The target was a cyclic nucleotide-binding domain-containing protein from Gammaproteobacteria, possibly just one domain of it. Its site combined a helical face, where hydrophobic side chains lay among arginines, with a neighboring strand and loop. The binder was a 121-residue nanobody. All structures and outcomes here were computed, so they are plausible predictions that were never measured.

Target sequence: MTKLLENLYMFRGLSAADLSRIEAIAELESYSSGDLIFRQNDAADAFFVIQHGTVNIELDEEGDTGGHIAVATLGTGSHFGEMGFIDNQPRSASAIAASYSDILRIGYSAMKEVLESDSELSIHVYQQLARFLCSRLRLTTLDLRYERSQNLGHL

Starting nanobody: QVQLVESGGRLVQTGGSLRLSCAASGDTDSIDVSGWFRQAPGKEREFVAAILRIAPMMYYADSVAGRFTISRDNAKNTVALQMNSLKPEDTAIYYCAALAVGKGGGLYHYWGQGTQVTVSS

Folding the sequences together gives this model.
């Protein structure tokens, strides 16, 4: 347990002392394939780091079908559920384990206490969150379908 | 500048599996998103899958979700597409793609030459 976090993408490069402080507030949760981690529009009070496994992010289709729209698949070393840590909004999507998964749960309040006590750790954590969010935002602009849709010809 | 070279396309039977690989070279540190697109004869190029460089976060077209898996080896600058349970509808030229961020913040799209995948009945 003491060294498990250092190999995760989000926490690489942290000192042993910083890793220990995060380990102390993290709770390991295990999920089976198909298990719900949280539902869209639930109140948000924790974010998650995938130690091992796969998580699907899904949006519910509104209306009578009960269908779901797959948004993303997250693997080992990814994190999710962090938006509420930043903006205090409810869950924007559902998170569902796609395979047997070991996931670290980090409560927002406990993490805020850790960050308030250590400026260098705060900078590192927010930088990693910002880099991740930038990449997610840029992914939504990777849509070559728009290059063709406005030139309608006979395609 | 970024160069992308695909490999692995071939003929395979319905229900079979195939792994495509894409090697990236040049300014590979500028790559923010890597992905796969495909184009069947007479159809528009369509999105297949994408993966972020910074984290293993993956996106799939509905038509391939659950059957295809995209993965990345940052140390080797390669991106792979594992295609399982192949159907004749998966027949297409598969293109590796990258979205890169330039020094001034500009977004640049790069494409490989494509590799043919044919799924027979």
């Amino acid at each position: 347990m003491t060294k498990l976090l250092e190999n995760l993408y989000m926490f690489r490069g942290l000192s042993a002392a910083d890793l220990s402080r995060i380990e102390a507030i993290a709770e390991l949760e295990s999920y089976s394939s198909g298990d719900l981690i949280f539902r869209q529009n639930d109140a948000a009070d924790a974010f998650f780091v995938i130690q091992h496994g796969t998580v699907n992010i899904e949006l519910d289709e509104e209306g009578d079908t009960g269908g779901h729209i797959a948004v993303a698949t997250l693997g080992t070393g990814s994190h999710f559920g962090e938006m509420g840590f930043i903006d205090n909004q409810p869950r924007s999507a559902s998170a569902i384990a796609a395979s047997y998964s070991d996931i670290l749960r980090i409560g927002y309040s406990a993490m805020k206490e850790v960050l308030e006590s250590d400026s260098e750790l705060s900078i590192h954590v927010y930088q990693q969150l910002a880099r991740f969010l930038c990449s997610r935002l840029r992914l939504t602009t990777l849509d070559l379908r728009y290059e063709r849709s406005q030139n309608l010809g006979h395609l | 500048q970024v160069q992308l070279v695909e490999s692995g396309g071939r003929l395979v039977q319905t229900g079979g599996s195939l792994r495509l690989s894409c090697a990236a070279s040049g300014d590979t540190d500028s790559i923010d998103v890597s992905g796969w697109f495909r184009q069947a004869p007479g159809k528009e190029r369509e999105f297949v899958a994408a993966i972020l460089r910074i984290a293993p976060m993956m996106y799939y077209a509905d038509s391939v979700a659950g059957r295809f898996t995209i993965s990345r080896d940052n140390a080797k600058n390669t991106v792979a597409l594992q295609m399982n349970s192949l159907k004749p509808e998966d027949t297409a030229i598969y293109y590796c793609a990258a979205l890169a961020v330039g020094k001034g913040g500009g977004l640049y799209h790069y494409w490989g030459q494509g590799t043919q995948v044919t799924v027979s009945s």

Numbering runs sequentially along each chain, not by an antibody scheme. Of the nanobody's three binding loops, CDR2 initially spanned the target's strand and helical face, while CDR1 and CDR3 met the helix between Ser135 and Leu142. Each mutant was made from the best nanobody so far, the incumbent, and compared with it.

The first mutant was V33M/M58V. Val33 in CDR1 had rested on the target's Leu139, and Met58 in CDR2 had lain against target Thr73, their backbones hydrogen-bonded. The pair hurt predicted binding badly and was dropped. No reliable pose emerged, so there were no new contacts to interpret, and neither mutation could be blamed alone.

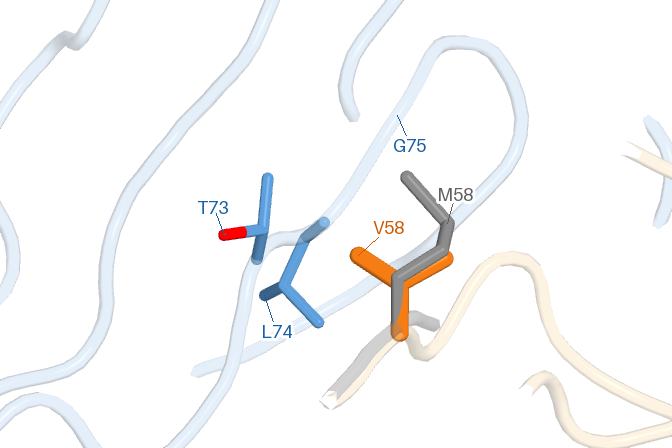
M58V, with the mutant laid onto the earlier pose, near target Thr73, Leu74 and Gly75 (old side chain gray, new one orange, target residues blue). Only one of the repeated predictions is pictured each time, with dashes for its possible hydrogen bonds; the text counts only contacts that most of the models share.

V101G removed a CDR3 side chain that had touched the target's Arg138. This mutant was a weaker predicted binder than the incumbent. Gly101 made no lasting contact, and the binder's Leu99 also lost Arg138. An arginine's hydrocarbon stem offers a packing surface, which valine had probably helped to cover.

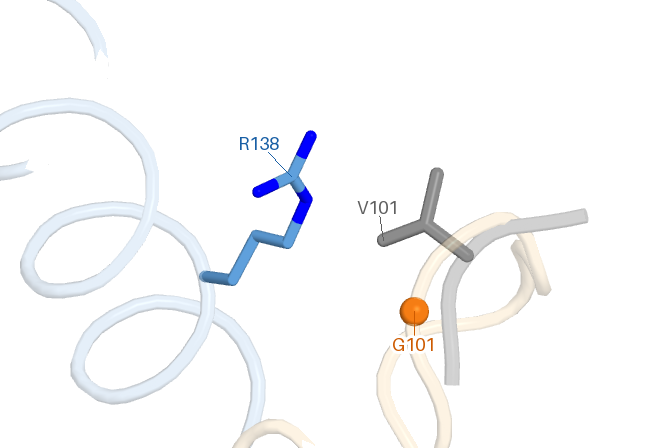
V101G beside target Arg138.

Y108S replaced a CDR3 tyrosine that had no persistent contact with the target. Against the incumbent, it roughly tied on modelled affinity and was not kept. Serine made no contact either, consistent with a position that contributed little in this pose.

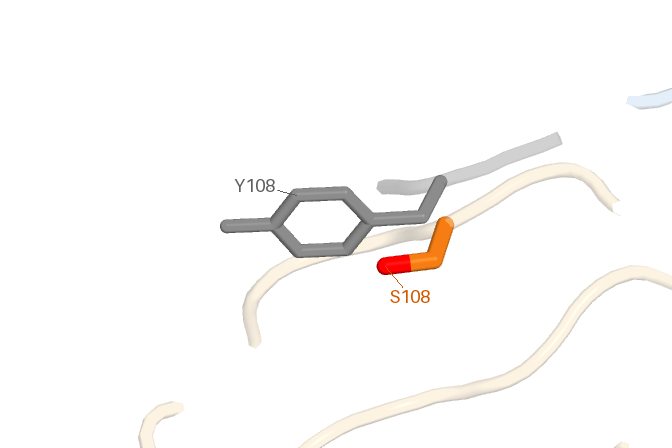
Y108S, with no target residue near enough to draw.

L52Q altered a CDR2 leucine that had nestled against the target's Ser135, Arg136 and Leu139. Benchmarked against the incumbent, it ranked far lower for predicted binding. The nanobody could no longer be placed with confidence. An amide needs hydrogen-bond partners when buried, and this spot probably offered too few to compensate for losing leucine's hydrophobic fit.

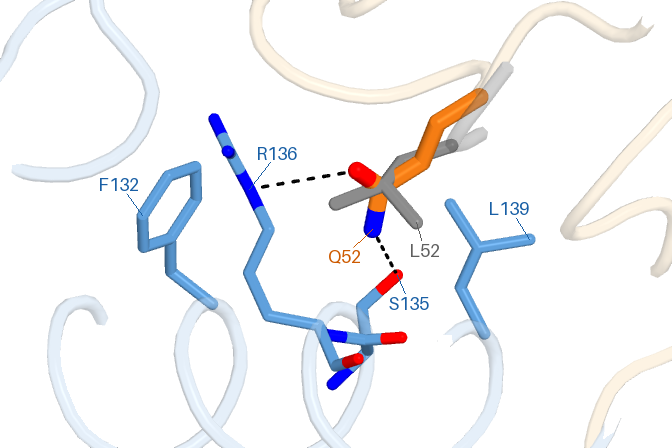
L52Q among target Phe132, Ser135, Arg136 and Leu139.

V33I/L99K enlarged the valine on target Leu139 and put a charge in place of CDR3's Leu99, which had touched target Arg138 and Leu142. The combination worsened expected binding sharply and left no trustworthy pose. Repulsion between lysine and Arg138 was plausible, but this mutant could not separate the two mutations.

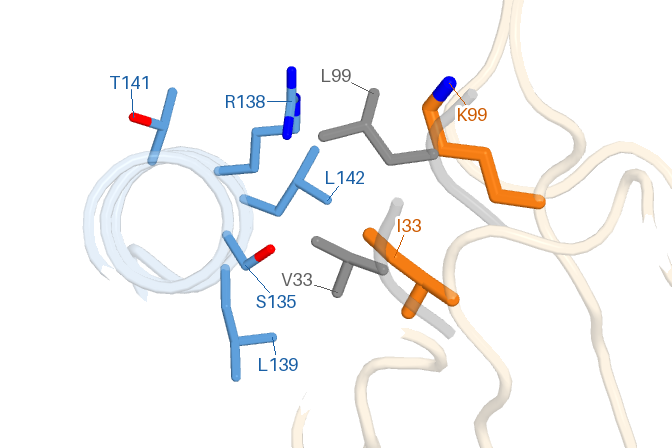
V33I/L99K with target Ser135, Arg138, Leu139, Thr141 and Leu142.

V33F/L52Y/L99I changed three residues that together had covered the target helix at Ser135, Arg136, Arg138, Leu139 and Leu142. When binding was computed, the trio hurt it severely, and no convincing complex formed. Two new aromatic rings near the target's Leu139 may have crowded the interface.

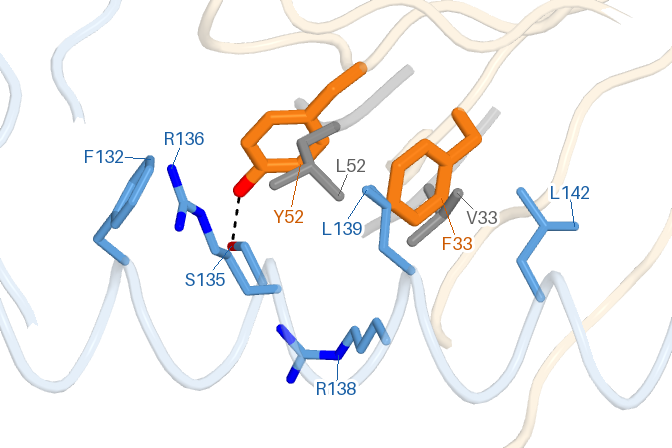
L52Y and V33F with target Phe132, Ser135, Arg136, Arg138, Leu139 and Leu142.

L52I/M57I/L107F involved two loops. Leu52 had sat on the target helix, Met57 in CDR2 had bridged target Ala72, Leu74, Phe132 and Arg136, and Leu107 in CDR3 had grazed target Arg138 and Thr141. The mutant was a far weaker predicted binder than the incumbent, with no dependable pose. Isoleucine branches close to the backbone and may have fitted poorly, although no single cause was isolated.

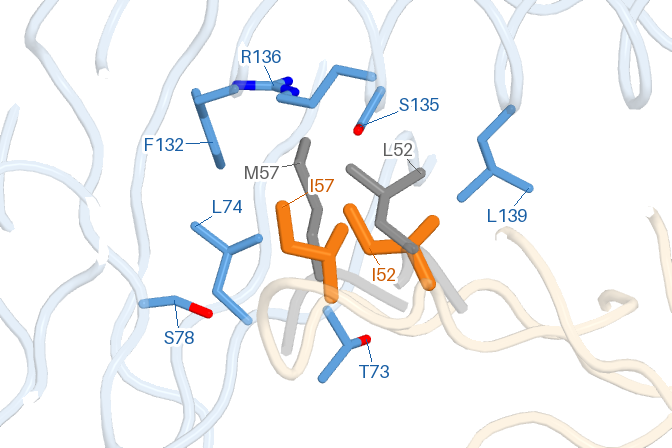
M57I and L52I with target Thr73, Leu74, Ser78, Phe132, Ser135, Arg136 and Leu139.

L52F/M58L/Y59T lay wholly in CDR2, replacing Leu52 on the helix, Met58 beside target Thr73, and Tyr59, which had touched target Val71, Ala72 and Leu139. Against the incumbent, it lost heavily on modelled affinity. Its placement was too uncertain to show whether added bulk at 52, the change at 58 or the lost ring at 59 mattered most.

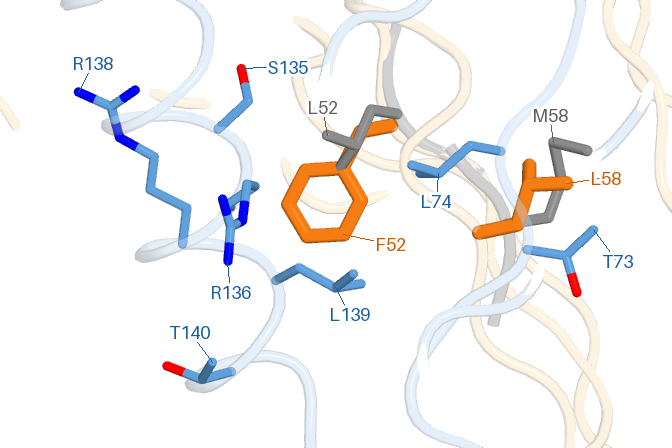
L52F and M58L, with the mutant laid onto the earlier pose, near target Thr73, Leu74, Ser135, Arg136, Arg138, Leu139 and Thr140.

A55V/L107Q changed a CDR2 alanine that had touched target Phe132 and the leucine that had brushed target Arg138 and Thr141. It ranked higher for predicted binding and became the incumbent. Val55 stayed on Phe132, while Gln107 skimmed target Leu142 and Arg145. New backbone hydrogen bonds linked binder Pro56 to target Ser78 and binder Gly106 to Arg145, and binder Tyr108 reached Leu142. Some packing was lost, including that of binder Val101 on Arg138. Valine may have covered the phenylalanine better while CDR3 resettled, but neither mutation was tested alone.

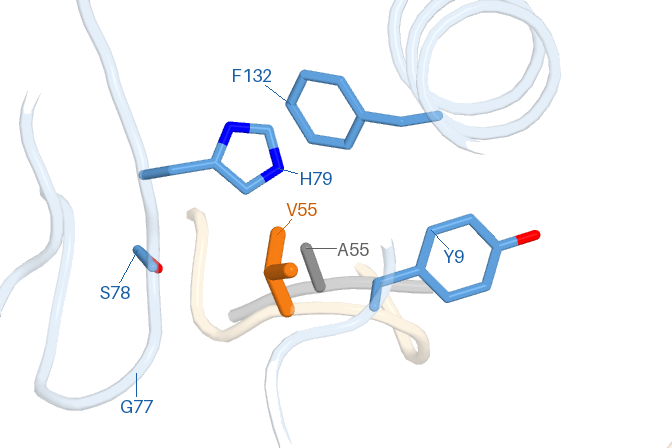
A55V with target Tyr9, Gly77, Ser78, His79 and Phe132.

L99K was then made by itself, at a leucine that now leaned on target Leu142. It greatly worsened expected binding, and no reliable pose was found. Lysine was therefore enough to do the damage here, probably because it brought positive charge to a hydrophobic patch beside the target's Arg138.

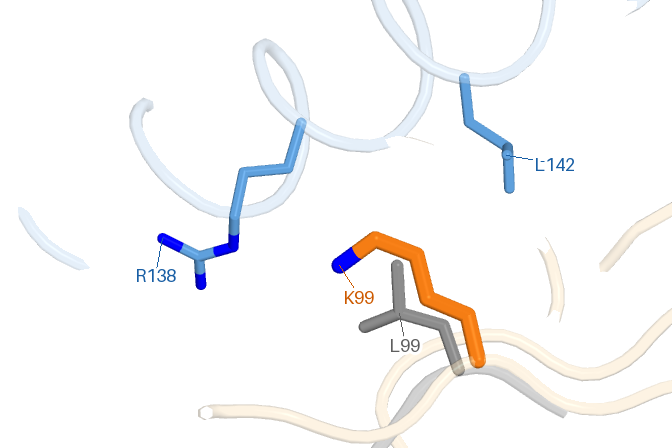
L99K with target Arg138 and Leu142.

M57Y replaced the methionine lying against the target's Leu74, Phe132 and Arg136. It helped predicted binding and was carried forward. Tyr57 kept those partners, added target Ala72 and Leu139, and hydrogen-bonded to Arg136. Nearby, binder Val55 reached target Tyr9, and binder Tyr59 left Ala72 and Leu139 for target Asp143. The ring probably filled the space between strand and helix more completely, while offering the arginine a polar partner.

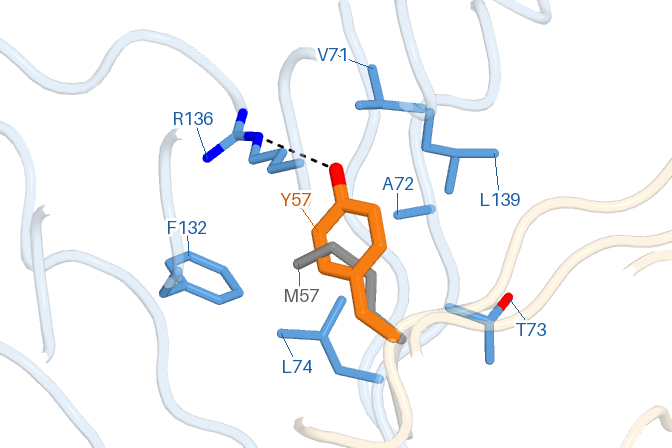
M57Y with target Val71, Ala72, Thr73, Leu74, Phe132, Arg136 and Leu139.

V33I/Y57F/M58Y removed that tyrosine's hydroxyl, enlarged Val33, then on target Leu139 and Leu142, and replaced Met58 beside target Thr73. The mutant was a much weaker predicted binder than the incumbent. Ile33 added target Arg138 and Tyr58 added target Leu74, while Phe57 kept its packing but lost the hydrogen bond to target Arg136. Binder Pro56 also lost its bond to target Ser78. The missing bonds may have outweighed the extra packing, though the three mutations could not be disentangled.

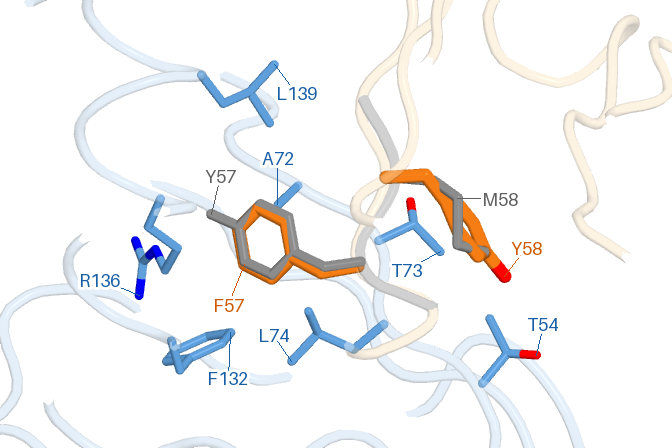
Y57F and M58Y with target Thr54, Ala72, Thr73, Leu74, Phe132, Arg136 and Leu139.

L52A/G105V shortened the leucine on target Ser135 and Leu139 and replaced a CDR3 glycine that had no stable contact. Against the incumbent, it lost badly on computed affinity and had no credible pose. Alanine may have left a cavity, in keeping with the poor showing of the other Leu52 mutants, but valine could also have strained CDR3.

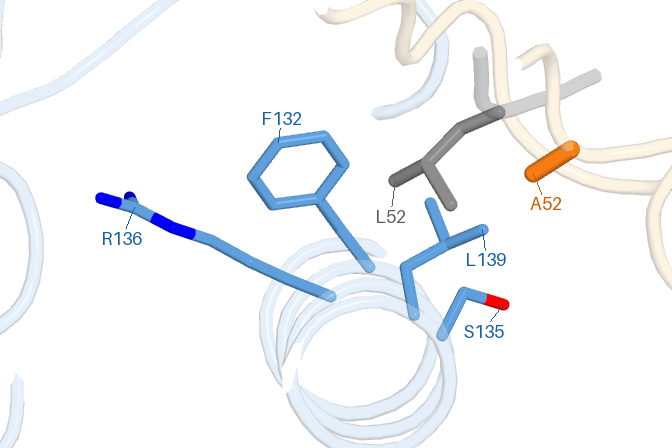
L52A with target Phe132, Ser135, Arg136 and Leu139.

Y59Q/G104S/G106N changed Tyr59, then touching target Val71 and Asp143, and two CDR3 glycines. Gly104 had no steady partner, while Gly106 had a backbone hydrogen bond to target Arg145. Benchmarked against the incumbent, the mutant ranked higher for predicted binding and replaced it. Gln59 hydrogen-bonded to the backbone of Val71 and touched target Leu139. Asn106 bonded to the backbone of target Arg138 and packed against that residue and Thr141, while Ser104 stayed unengaged. Amides suit exposed backbone groups, which made these two the likelier contributors, though neither was isolated.

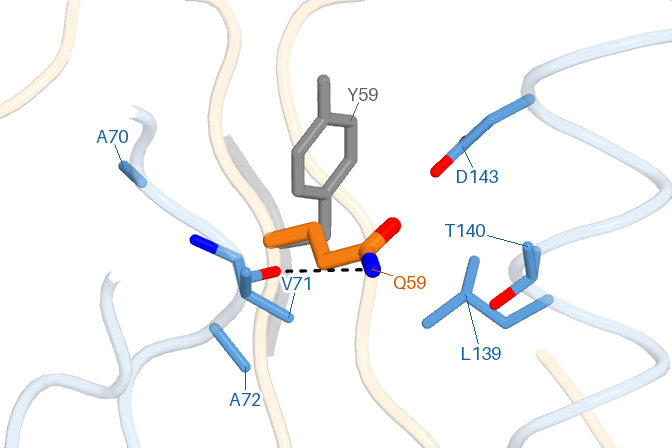
Y59Q with target Ala70, Val71, Ala72, Leu139, Thr140 and Asp143.

L99K was tried on this incumbent too, where Leu99 touched target Arg138 and Leu142. It worsened expected binding, though less drastically than before. Lys99 hydrogen-bonded to the Arg138 backbone but gave up the leucine's packing. Binder Val33, Phe37 and Gln107 also lost target Leu142, Tyr146 and Arg145, respectively. The polar bond apparently could not repay the lost hydrophobic contact.

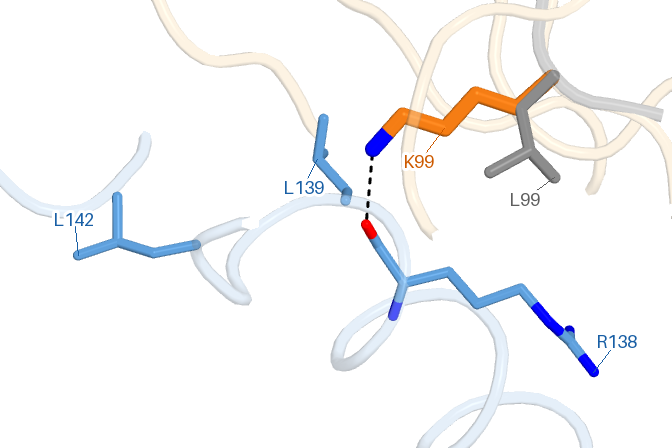
L99K with target Arg138, Leu139 and Leu142.

D32G/P56H affected both parts of the site. Asp32 in CDR1 had a hydrogen bond to target Ser135 and a salt bridge to target Arg138, while Pro56 had backbone hydrogen bonds to target Gly75 and Ser78. The pair hurt computed binding severely. Gly32 made no lasting contact, His56 kept Gly75 but lost Ser78, and binder Asn106 lost its bond to Arg138. Removing the arginine's countercharge was a likely cost, though losing proline's rigidity may also have mattered.

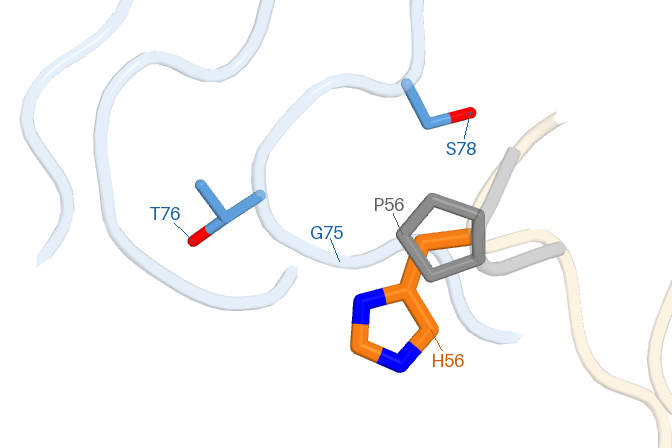
P56H with target Gly75, Thr76 and Ser78.

Y57V/L99P replaced the tyrosine between strand and helix and the leucine on target Arg138 and Leu142. This mutant was a far weaker predicted binder than the incumbent. Val57 still touched target Leu74, Phe132 and Arg136, but lost Ala72, Leu139 and the hydrogen bond, and Pro99 kept only Leu142. Both smaller side chains probably underfilled their places, with each one's share unknown.

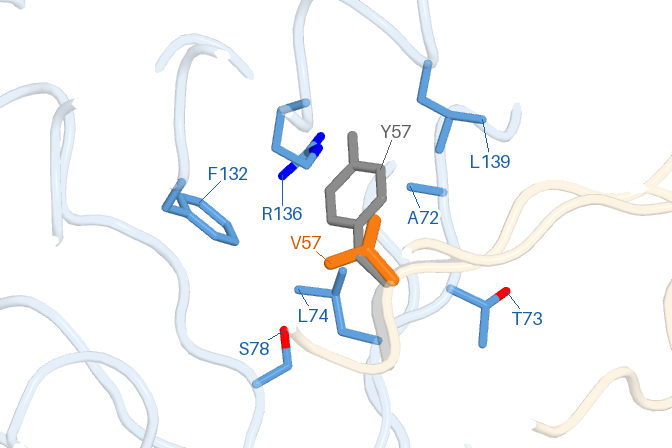
Y57V with target Ala72, Thr73, Leu74, Ser78, Phe132, Arg136 and Leu139.

V33S/P56E/Q59S changed the valine on target Leu139 and Leu142, the proline at target Gly75 and Ser78, and the glutamine bonded to target Val71. Against the incumbent, it lost by a wide margin on modelled affinity. Glu56 kept the proline's contacts and added a hydrogen bond to the backbone of target Thr76, but Ser33 and Ser59 only grazed Leu139 and Val71, respectively. The serines were probably too short to do their predecessors' work.

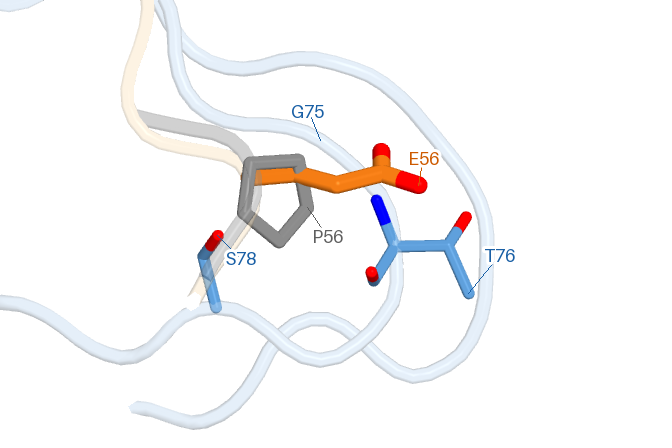
P56E with target Gly75, Thr76 and Ser78.

The best design overall thus carried A55V/M57Y/Y59Q/G104S/G106N/L107Q. It ranked far above the starting nanobody for predicted binding, and its interface was modelled with confidence.

Final nanobody: QVQLVESGGRLVQTGGSLRLSCAASGDTDSIDVSGWFRQAPGKEREFVAAILRIVPYMQYADSVAGRFTISRDNAKNTVALQMNSLKPEDTAIYYCAALAVGKSGNQYHYWGQGTQVTVSS

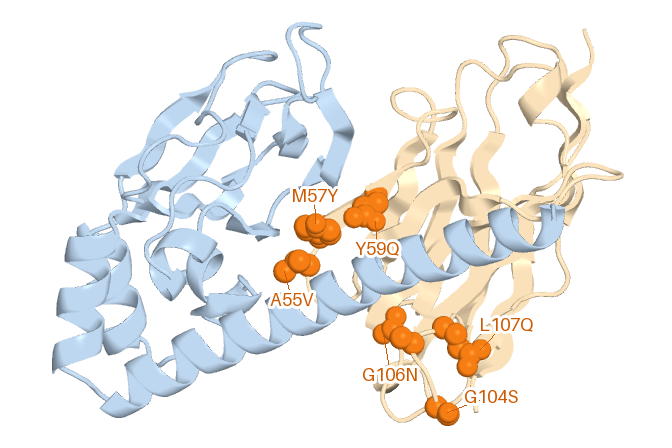
The whole final complex, with the target pale blue, the binder pale orange and the side chains that differ from the start as orange spheres.

The predictions favored a binder whose CDR2 joined the target's strand to its helical face. The clearest gain was tyrosine at 57, which packed between them and hydrogen-bonded to target Arg136. On either side, binder Pro56 and Met58 paired backbone to backbone with target Gly75 and Thr73, while the hydrophobic Ile54 and Val55 covered target Tyr9 and Phe132. Along the helix, the models preferred aliphatic side chains at binder positions 33, 52 and 99 over target Leu139 and Leu142, with the acidic Asp32 facing target Arg138. Amides at binder positions 59 and 106 reached the target's backbone and were favored as part of a group.

The predictions argued most directly against glutamine at 52, lysine at 99 and, in the starting design, glycine at 101. Combined mutations also warned against other replacements of Leu52 or Val33, removing the charge at 32, and taking the hydroxyl or ring from Tyr57. Extra contacts elsewhere did not rescue predicted binding once those central interactions were lost.